# Binder design against a zinc finger DksA/TraR C4-type domain-containing protein (Bacteroidota)

The target is the zinc finger DksA/TraR C4-type domain-containing protein from Bacteroidota.

Target sequence: MDNQEVIDKIRAEIEKTEAQIIHYRELTKPISPENAIGRVSRMDAINNKSINESALRQAEQKFKSLKKVFEKAGSEDFGICVRCKKPIPVGRLMIRPESLLCVNCAQ

Starting binder sequence: NSMTKEEKIREIRRLFMIIEDLVDRLGEGQTLLRYIREDLREVRRKGYPEDDLKMAIGFLREVRDYLEKKLQ

Predicted starting complex, target first:
């Protein structure tokens, strides 16, 4: 099994997620009267901010998980579910490189 | 979930065929298919343990959903 493809995916995903965090932090800056053009525009800004705050929290959690997975690169624990200690399918790591749990334990 | 072992194996085959079609339509994902085949070959080699079948089904559904999202 060639772990280098998965490690490269994790590294790329860390970079992508870091960029997403920067983007969502900008979109979630506080709303002020000076930033709103009118009542309808202000309501749209409030709704978008709430959506983007949820996206930011998700990206931050993903980033933390990616860093933990990356820390395990090269160790015997790499690609092993932290809960049940069974191997995580390699395909799962390719589509969700931030995974610390197998699909059964993640449910 | 009251699926029998045979029903789980049949569901795995069905999901894999769907995933193959999605990879064809995307024009990418052959590396992912290779890893999935290796994972499923290992499950078969071990004699289809119940926990492995459950994990395979959950994993394949996750892959299907991931690929369907990329097609949108």
């Amino acid at each position: 099994m060639d772990n280098q493809e998965v490690i490269d995916k994790i590294r790329a995903e860390i970079e992508k997620t870091e960029a997403q965090i920067i983007h969502y932090r900008e979109l979630t800056k506080p709303i002020s009267p000076e930033n709103a053009i009118g009542r309808v525009s202000r309501m749209d800004a409030i709704n978008n901010k709430s959506i983007n705050e949820s996206a930011l929290r998700q990206a931050e959690q993903k980033f933390k998980s990616l860093k933990k997975v990356f820390e395990k690169a090269g160790s015997e624990d790499f690609g092993i579910c932290v809960r049940c200690k069974k191997p995580i399918p390699v395909g799962r790591l390719m589509i969700r490189p931030e995974s610390l749990l197998c699909v059964n334990c993640a449910q | 979930n009251s699926m029998t072992k045979e029903e789980k194996i049949r569901e795995i085959r069905r999901l894999f065929m769907i995933i193959e079609d999605l990879v064809d339509r995307l024009g990418e994902g052959q590396t992912l298919l290779r890893y999935i085949r290796e994972d499923l070959r290992e499950v078969r080699r071990k004699g289809y343990p119940e926990d492995d079948l459950k994990m395979a089904i959950g994993f394949l559904r996750e892959v299907r959903d991931y690929l369907e999202k990329k097609l949108q």

The structures and the changes in binding described here are all computed predictions; none was measured.

## 1. Glu62Leu

This design put a leucine in place of the binder's Glu62, on its third helix. Put simply, Glu62Leu was predicted to make this binder stick to the target less tightly. In the starting design, Glu62 formed salt bridges with the target's Arg92 and Arg96 and also lay against Ile95 and Arg96. The variant could not be placed reliably, so its own contacts are unknown. A likely reason is charge: leucine has none to offer two arginines. The starting design remained the running best.

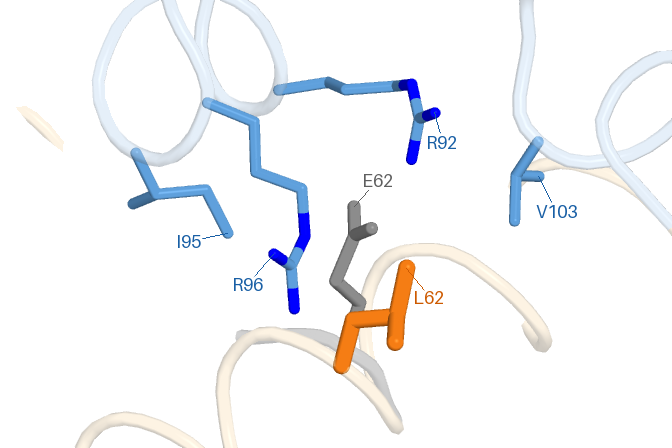
Glu62Leu laid onto the earlier design's pose, with the old side chain in gray, the new one in orange and the target's Arg92, Ile95, Arg96 and Val103 in blue. These views use one predicted model apiece and draw its polar contacts as dashes; the text follows the consensus of the predictions, so the two can differ.

## 2. Met55Glu

Here the binder's Met55, also on helix 3, became glutamate. With Met55Glu in place, predicted binding rose sharply. Met55 had rested on the target's Pro89, Cys102 and Val103. Glu55 kept all three neighbors, added Asn104, and its side chain hydrogen-bonded to the backbone of Val103 and Asn104. The binder's Glu62 lost its packing against Ile95 and Arg96, evidently a price worth paying. The gain probably came from polarity, since methionine's side chain is a poor partner for exposed backbone groups. This design became the running best.

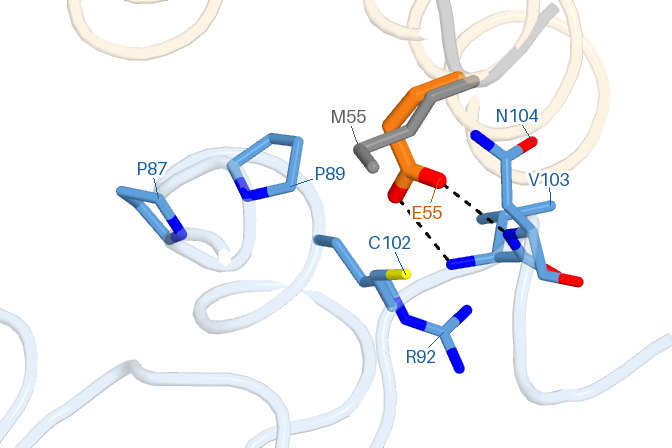
Met55Glu, with the target's Pro87, Pro89, Arg92, Cys102, Val103 and Asn104.

## 3. Lys54Leu

The next replacement swapped the binder's Lys54, beside Glu55 on helix 3, for leucine. Predicted affinity for the target after Lys54Leu was essentially unchanged. Lysine had only grazed the target's Asn104, and leucine did the same. With so little contact on either side of the change, the loss of a positive charge probably had little to act on here. The running best stayed as it was, with lysine at 54.

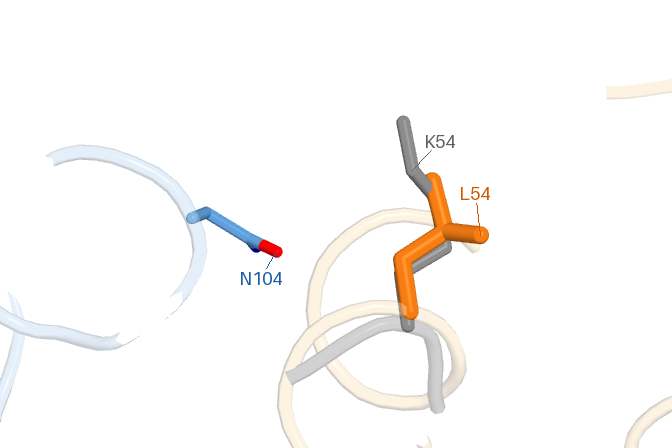
Lys54Leu, with the target's Asn104.

## 4. Phe59Ile

This design exchanged the binder's Phe59, one helical turn beyond Glu55, for isoleucine. Phe59Ile left the binder's predicted hold on the target looser than in the running best. Phe59 had been sitting against the target's Pro89; Ile59 kept that contact and added Arg92. Elsewhere, the binder's Glu62 regained packing on Arg96, while its Leu32 lost Gly91. The local contacts do not account for the drop, because the new side chain touched more of the target than the old one. Phenylalanine was retained.

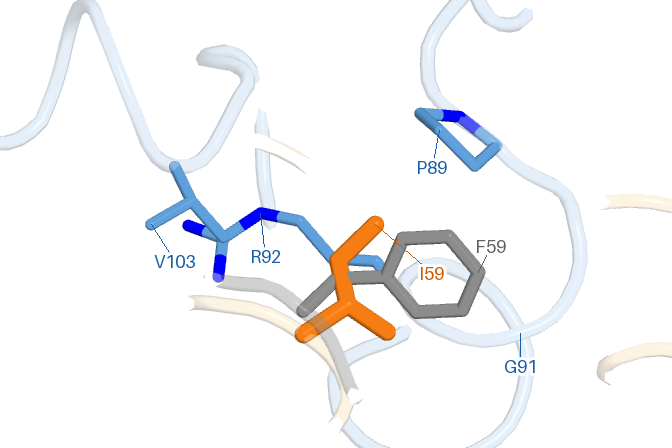
Phe59Ile, with the target's Pro89, Gly91, Arg92 and Val103.

## 5. Gly58Ile

In this design the binder's Gly58, on the same helix, was replaced by isoleucine. Put simply, Gly58Ile was predicted to make this binder stick to the target less tightly. Gly58 had only brushed the target's Val103, whereas Ile58 packed against Val103 and Gln107. Phe59 and Glu62 picked up packing too, the former on Val103, the latter on Ile95 and Arg96. Against that, the binder's Asp51 lost both its salt bridge with Lys86 and its backbone hydrogen bond to Asn104, and Glu55 lost Pro89. Glycine has no side chain, so the added bulk may have disturbed these neighboring contacts. The running best kept its glycine.

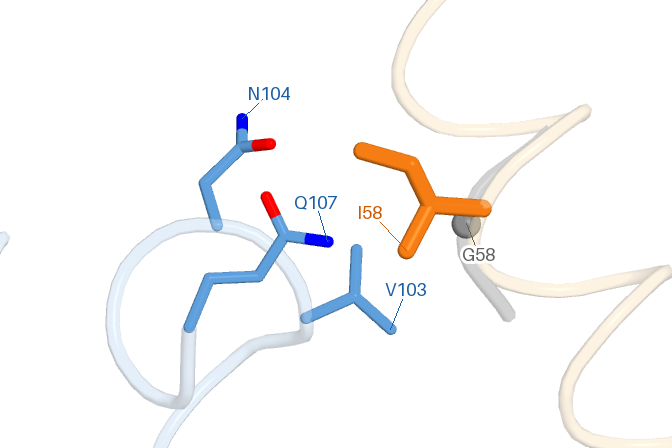
Gly58Ile, with the target's Val103, Asn104 and Gln107.

## 6. Asp39Ala

The replacement here was alanine for the binder's Asp39, on helix 2. With Asp39Ala in place, predicted binding fell steeply. In the running best, the Asp39 side chain hydrogen-bonded to the backbone of the target's Val90 and Gly91 and lay against Pro89 and Val90. No trustworthy placement emerged for the variant, so what alanine would touch is not known. The simplest inference is that alanine's small, nonpolar side chain cannot make those hydrogen bonds. Aspartate stayed in the running best.

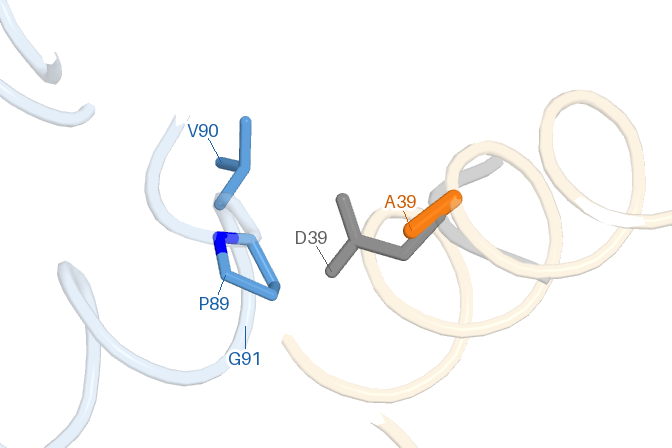
Asp39Ala laid onto the earlier design's pose, with the target's Pro89, Val90 and Gly91.

## 7. Glu62Leu, with Glu55 present

The replacement from the first design was made again, this time in a binder that carried Glu55. Predicted affinity for the target after Glu62Leu was greatly reduced. In this background Glu62 held a salt bridge with the target's Arg92, without the further contacts to Ile95 and Arg96 seen at the start. Once more the variant's pose was unreliable. The same inference applies: leucine cannot pair with arginine's charge. Glu62 was kept.

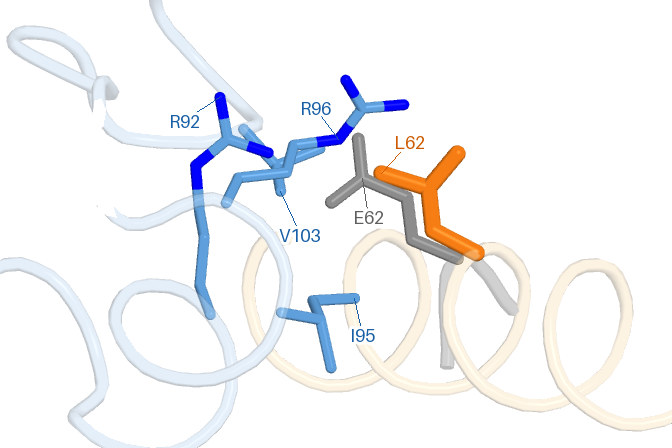
Glu62Leu laid onto the earlier design's pose, with the target's Arg92, Ile95, Arg96 and Val103.

## 8. Asp52Trp

This design placed tryptophan at the binder's Asp52, near the start of helix 3. Asp52Trp left the binder's predicted hold on the target far looser than in the running best. Asp52 had made no lasting contact with the target, and the variant gave no dependable pose from which to read new ones. The contacts therefore do not explain the result. It does show that a position without direct contact is not automatically free to change. The running best kept Asp52.

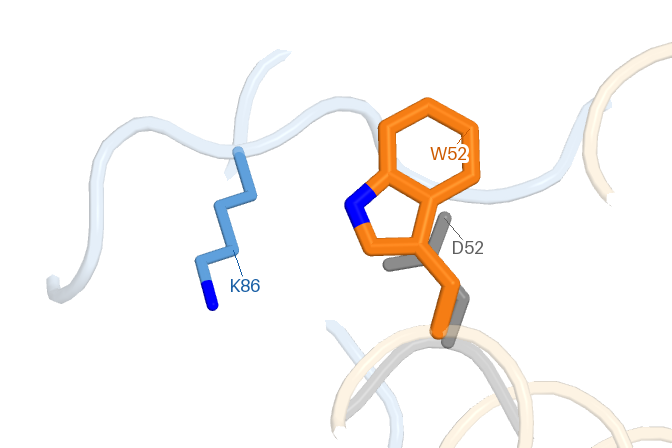
Asp52Trp, with the target's Lys86.

## 9. Glu55Tyr

Here the binder's Glu55 was exchanged for tyrosine. Put simply, Glu55Tyr was predicted to make this binder stick to the target much less tightly. Glu55 had been touching the target's Pro89, Cys102, Val103 and Asn104, with its side chain hydrogen-bonded to the backbone of the last two. How tyrosine would sit there could not be modelled with confidence. Tyrosine is polar at its tip but bulky and uncharged, and probably a poor substitute for a compact, negatively charged side chain. Glu55 was carried forward.

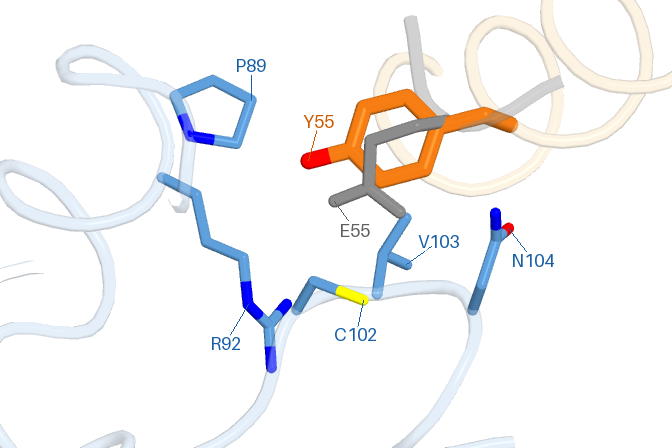
Glu55Tyr, with the target's Pro89, Arg92, Cys102, Val103 and Asn104.

## 10. Glu55Leu

The same position was then given leucine. With Glu55Leu in place, predicted binding fell heavily. The contacts at stake were those just described: packing along Pro89, Cys102, Val103 and Asn104, and side-chain hydrogen bonds to the backbone of Val103 and Asn104. Again the model offered no firm position for the new residue. Leucine could in principle supply nonpolar packing, but it cannot hydrogen-bond through its side chain, which is the likeliest reason for the loss. The running best was unchanged.

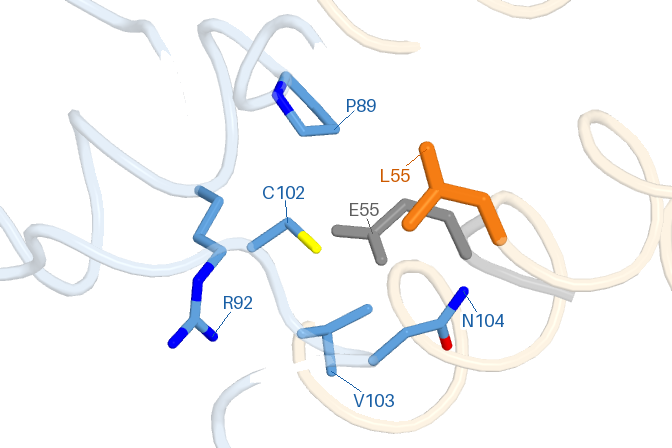
Glu55Leu, with the target's Pro89, Arg92, Cys102, Val103 and Asn104.

## 11. Arg34Ser

This replacement turned the binder's Arg34, on helix 2, into serine. Predicted affinity for the target after Arg34Ser was reduced. Arg34 had formed a salt bridge with the target's Glu5; Ser34 made no lasting contact at all. The binder's Val63 also lost its packing against Ile95. Serine is short and uncharged, so it probably could not replace arginine's attraction to a glutamate. Arginine was kept.

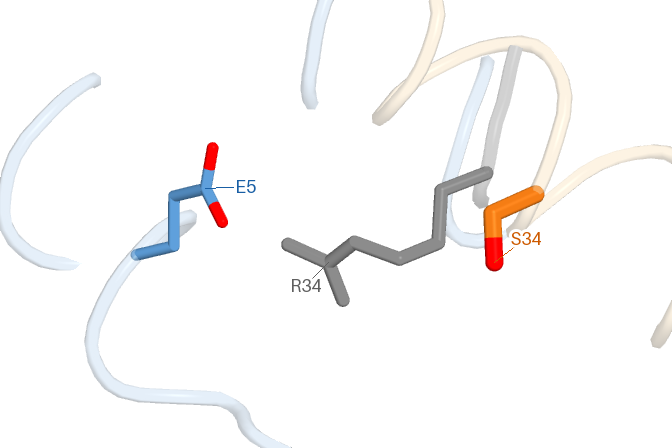
Arg34Ser, with the target's Glu5.

## 12. Glu62Ala

The binder's Glu62 was changed once more, now to alanine. Glu62Ala left the binder's predicted hold on the target far looser than in the running best. The residue removed was again the partner of the target's Arg92 in a salt bridge, and again the variant could not be positioned with any certainty. Alanine is smaller than leucine but equally uncharged, which suggests that the missing charge, more than the size of the newcomer, was the problem. Glu62 remained.

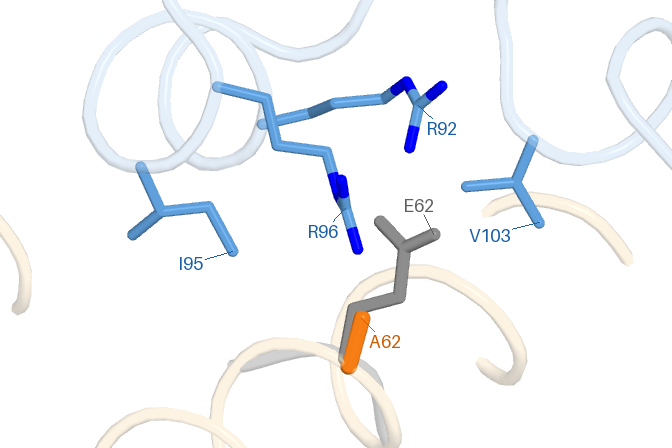
Glu62Ala laid onto the earlier design's pose, with the target's Arg92, Ile95, Arg96 and Val103.

## 13. Lys54Phe

This design returned to the binder's Lys54 and introduced phenylalanine. Put simply, Lys54Phe was predicted to make this binder stick to the target less tightly. Both the old and the new side chain made only marginal contact with the target's Asn104, so the interface offers no clear explanation. Leucine at this position had made no real difference, so losing the lysine's charge is not enough to account for the drop; phenylalanine's larger, aromatic side chain may be. Lys54 stayed in place.

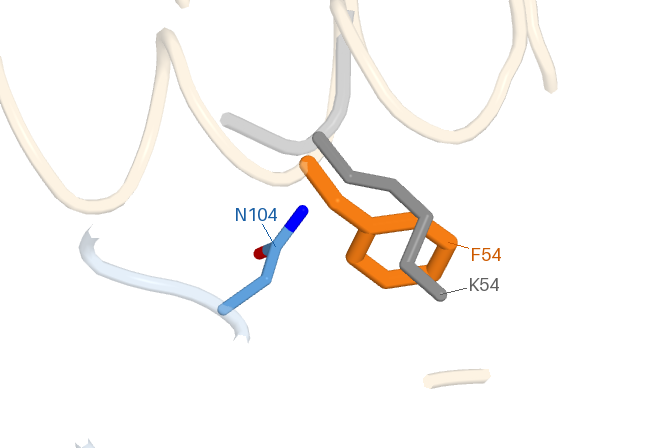
Lys54Phe, with the target's Asn104.

## 14. Phe59Leu

Here the binder's Phe59 was replaced by leucine. With Phe59Leu in place, predicted binding rose. Phe59 had been in contact with the target's Pro89; Leu59 kept it and also packed against Gly91 and Arg92. The wider nonpolar contact probably helped, but it is not the whole story, since isoleucine had also reached Arg92 and done worse. Leucine and isoleucine are equal in size and both nonpolar, so the shape of the side chain may matter here. This design became the running best.

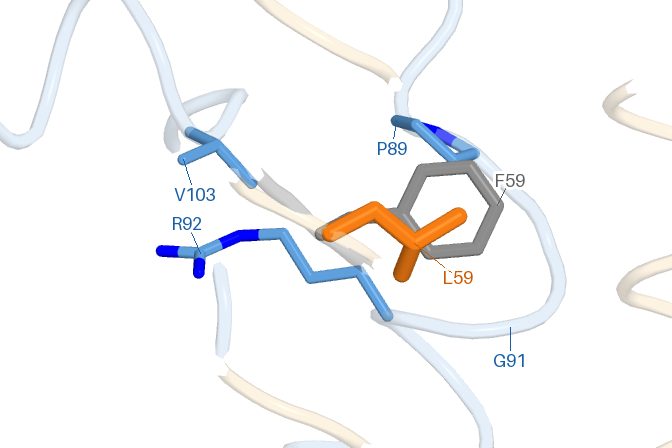
Phe59Leu, with the target's Pro89, Gly91, Arg92 and Val103.

## 15. Ser2Asn

This replacement put asparagine at the binder's Ser2, in the loop before helix 1. Predicted affinity for the target after Ser2Asn was about the same. Neither residue made a lasting contact with the target. Exchanging one small polar, uncharged side chain for another, away from the interface, would be expected to change little. Serine was kept.

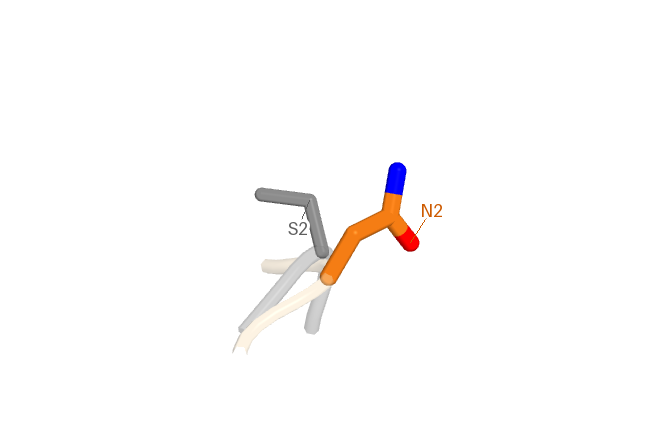
Ser2Asn, with no target residue close enough to be drawn.

## 16. Lys8Ala

In this design the binder's Lys8, on helix 1, became alanine. Lys8Ala left the binder's predicted hold on the target about as it was in the running best. Neither lysine nor alanine touched the target steadily. The binder's Glu62 gained some packing against Val103, with no clear benefit. The loss of a positive charge this far from the interface probably mattered little. Lys8 was retained.

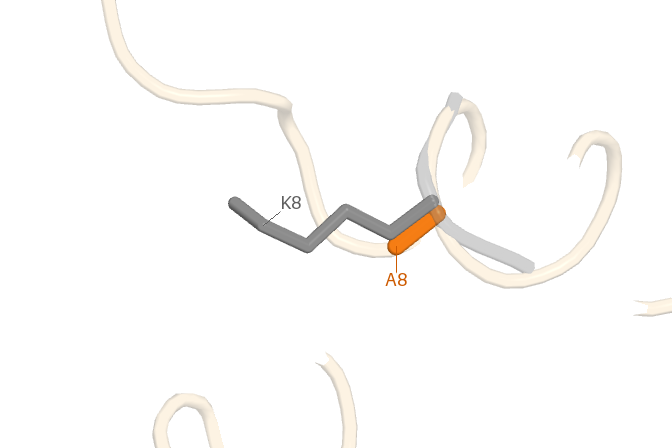
Lys8Ala, with no target residue close enough to be drawn.

## The overall best design

The best design overall was the starting binder with Met55Glu/Phe59Leu, predicted to bind far better than the start. Each replacement was made singly, so each has its own predicted gain.

Final binder sequence: NSMTKEEKIREIRRLFMIIEDLVDRLGEGQTLLRYIREDLREVRRKGYPEDDLKEAIGLLREVRDYLEKKLQ

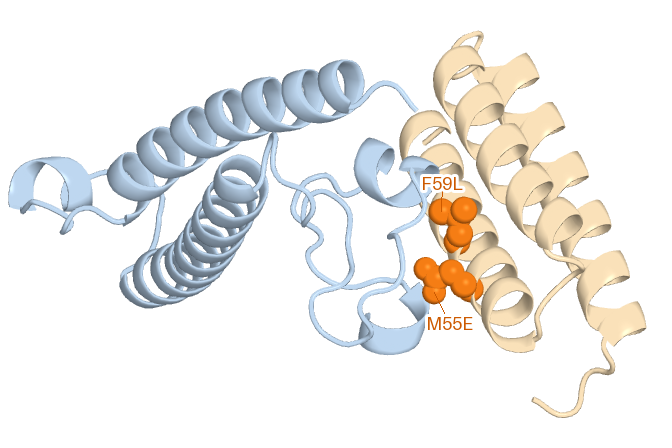
The whole final complex, with the target in pale blue, the binder in pale orange and the side chains that differ from the start as orange spheres.

## What this target wants from a binder

The predictions favor a binder whose second and third helices carry the interface, with acidic side chains at a few exact points and nonpolar ones between them. At position 55, facing the target's Val103 and Asn104, they favor glutamate: methionine, tyrosine and leucine all did much worse. At 62, opposite Arg92, they also favor glutamate, as leucine and alanine both lost out. At 39, aspartate suits the backbone of Val90 and Gly91, though only alanine was tried against it.

Position 59, beside Pro89, Gly91 and Arg92, wants a nonpolar side chain, but not just any: leucine was favored over phenylalanine, and phenylalanine over isoleucine. At 34, arginine was favored over serine, although its salt bridge with Glu5 is not among the final design's contacts, so the reason is less secure.

Leu32, Tyr35, Asp51, Val63 and Tyr66 of the binder also touch the target in the final model. None was varied, so keeping them is a sensible default, not a tested rule.

The predictions advise against uncharged replacements at 55 and 62, isoleucine at glycine 58, and large aromatics at 52 and 54. Leucine was tolerated at 54, as were the single changes tried at 2 and 8; such positions seem to offer freedom, but little predicted gain in binding.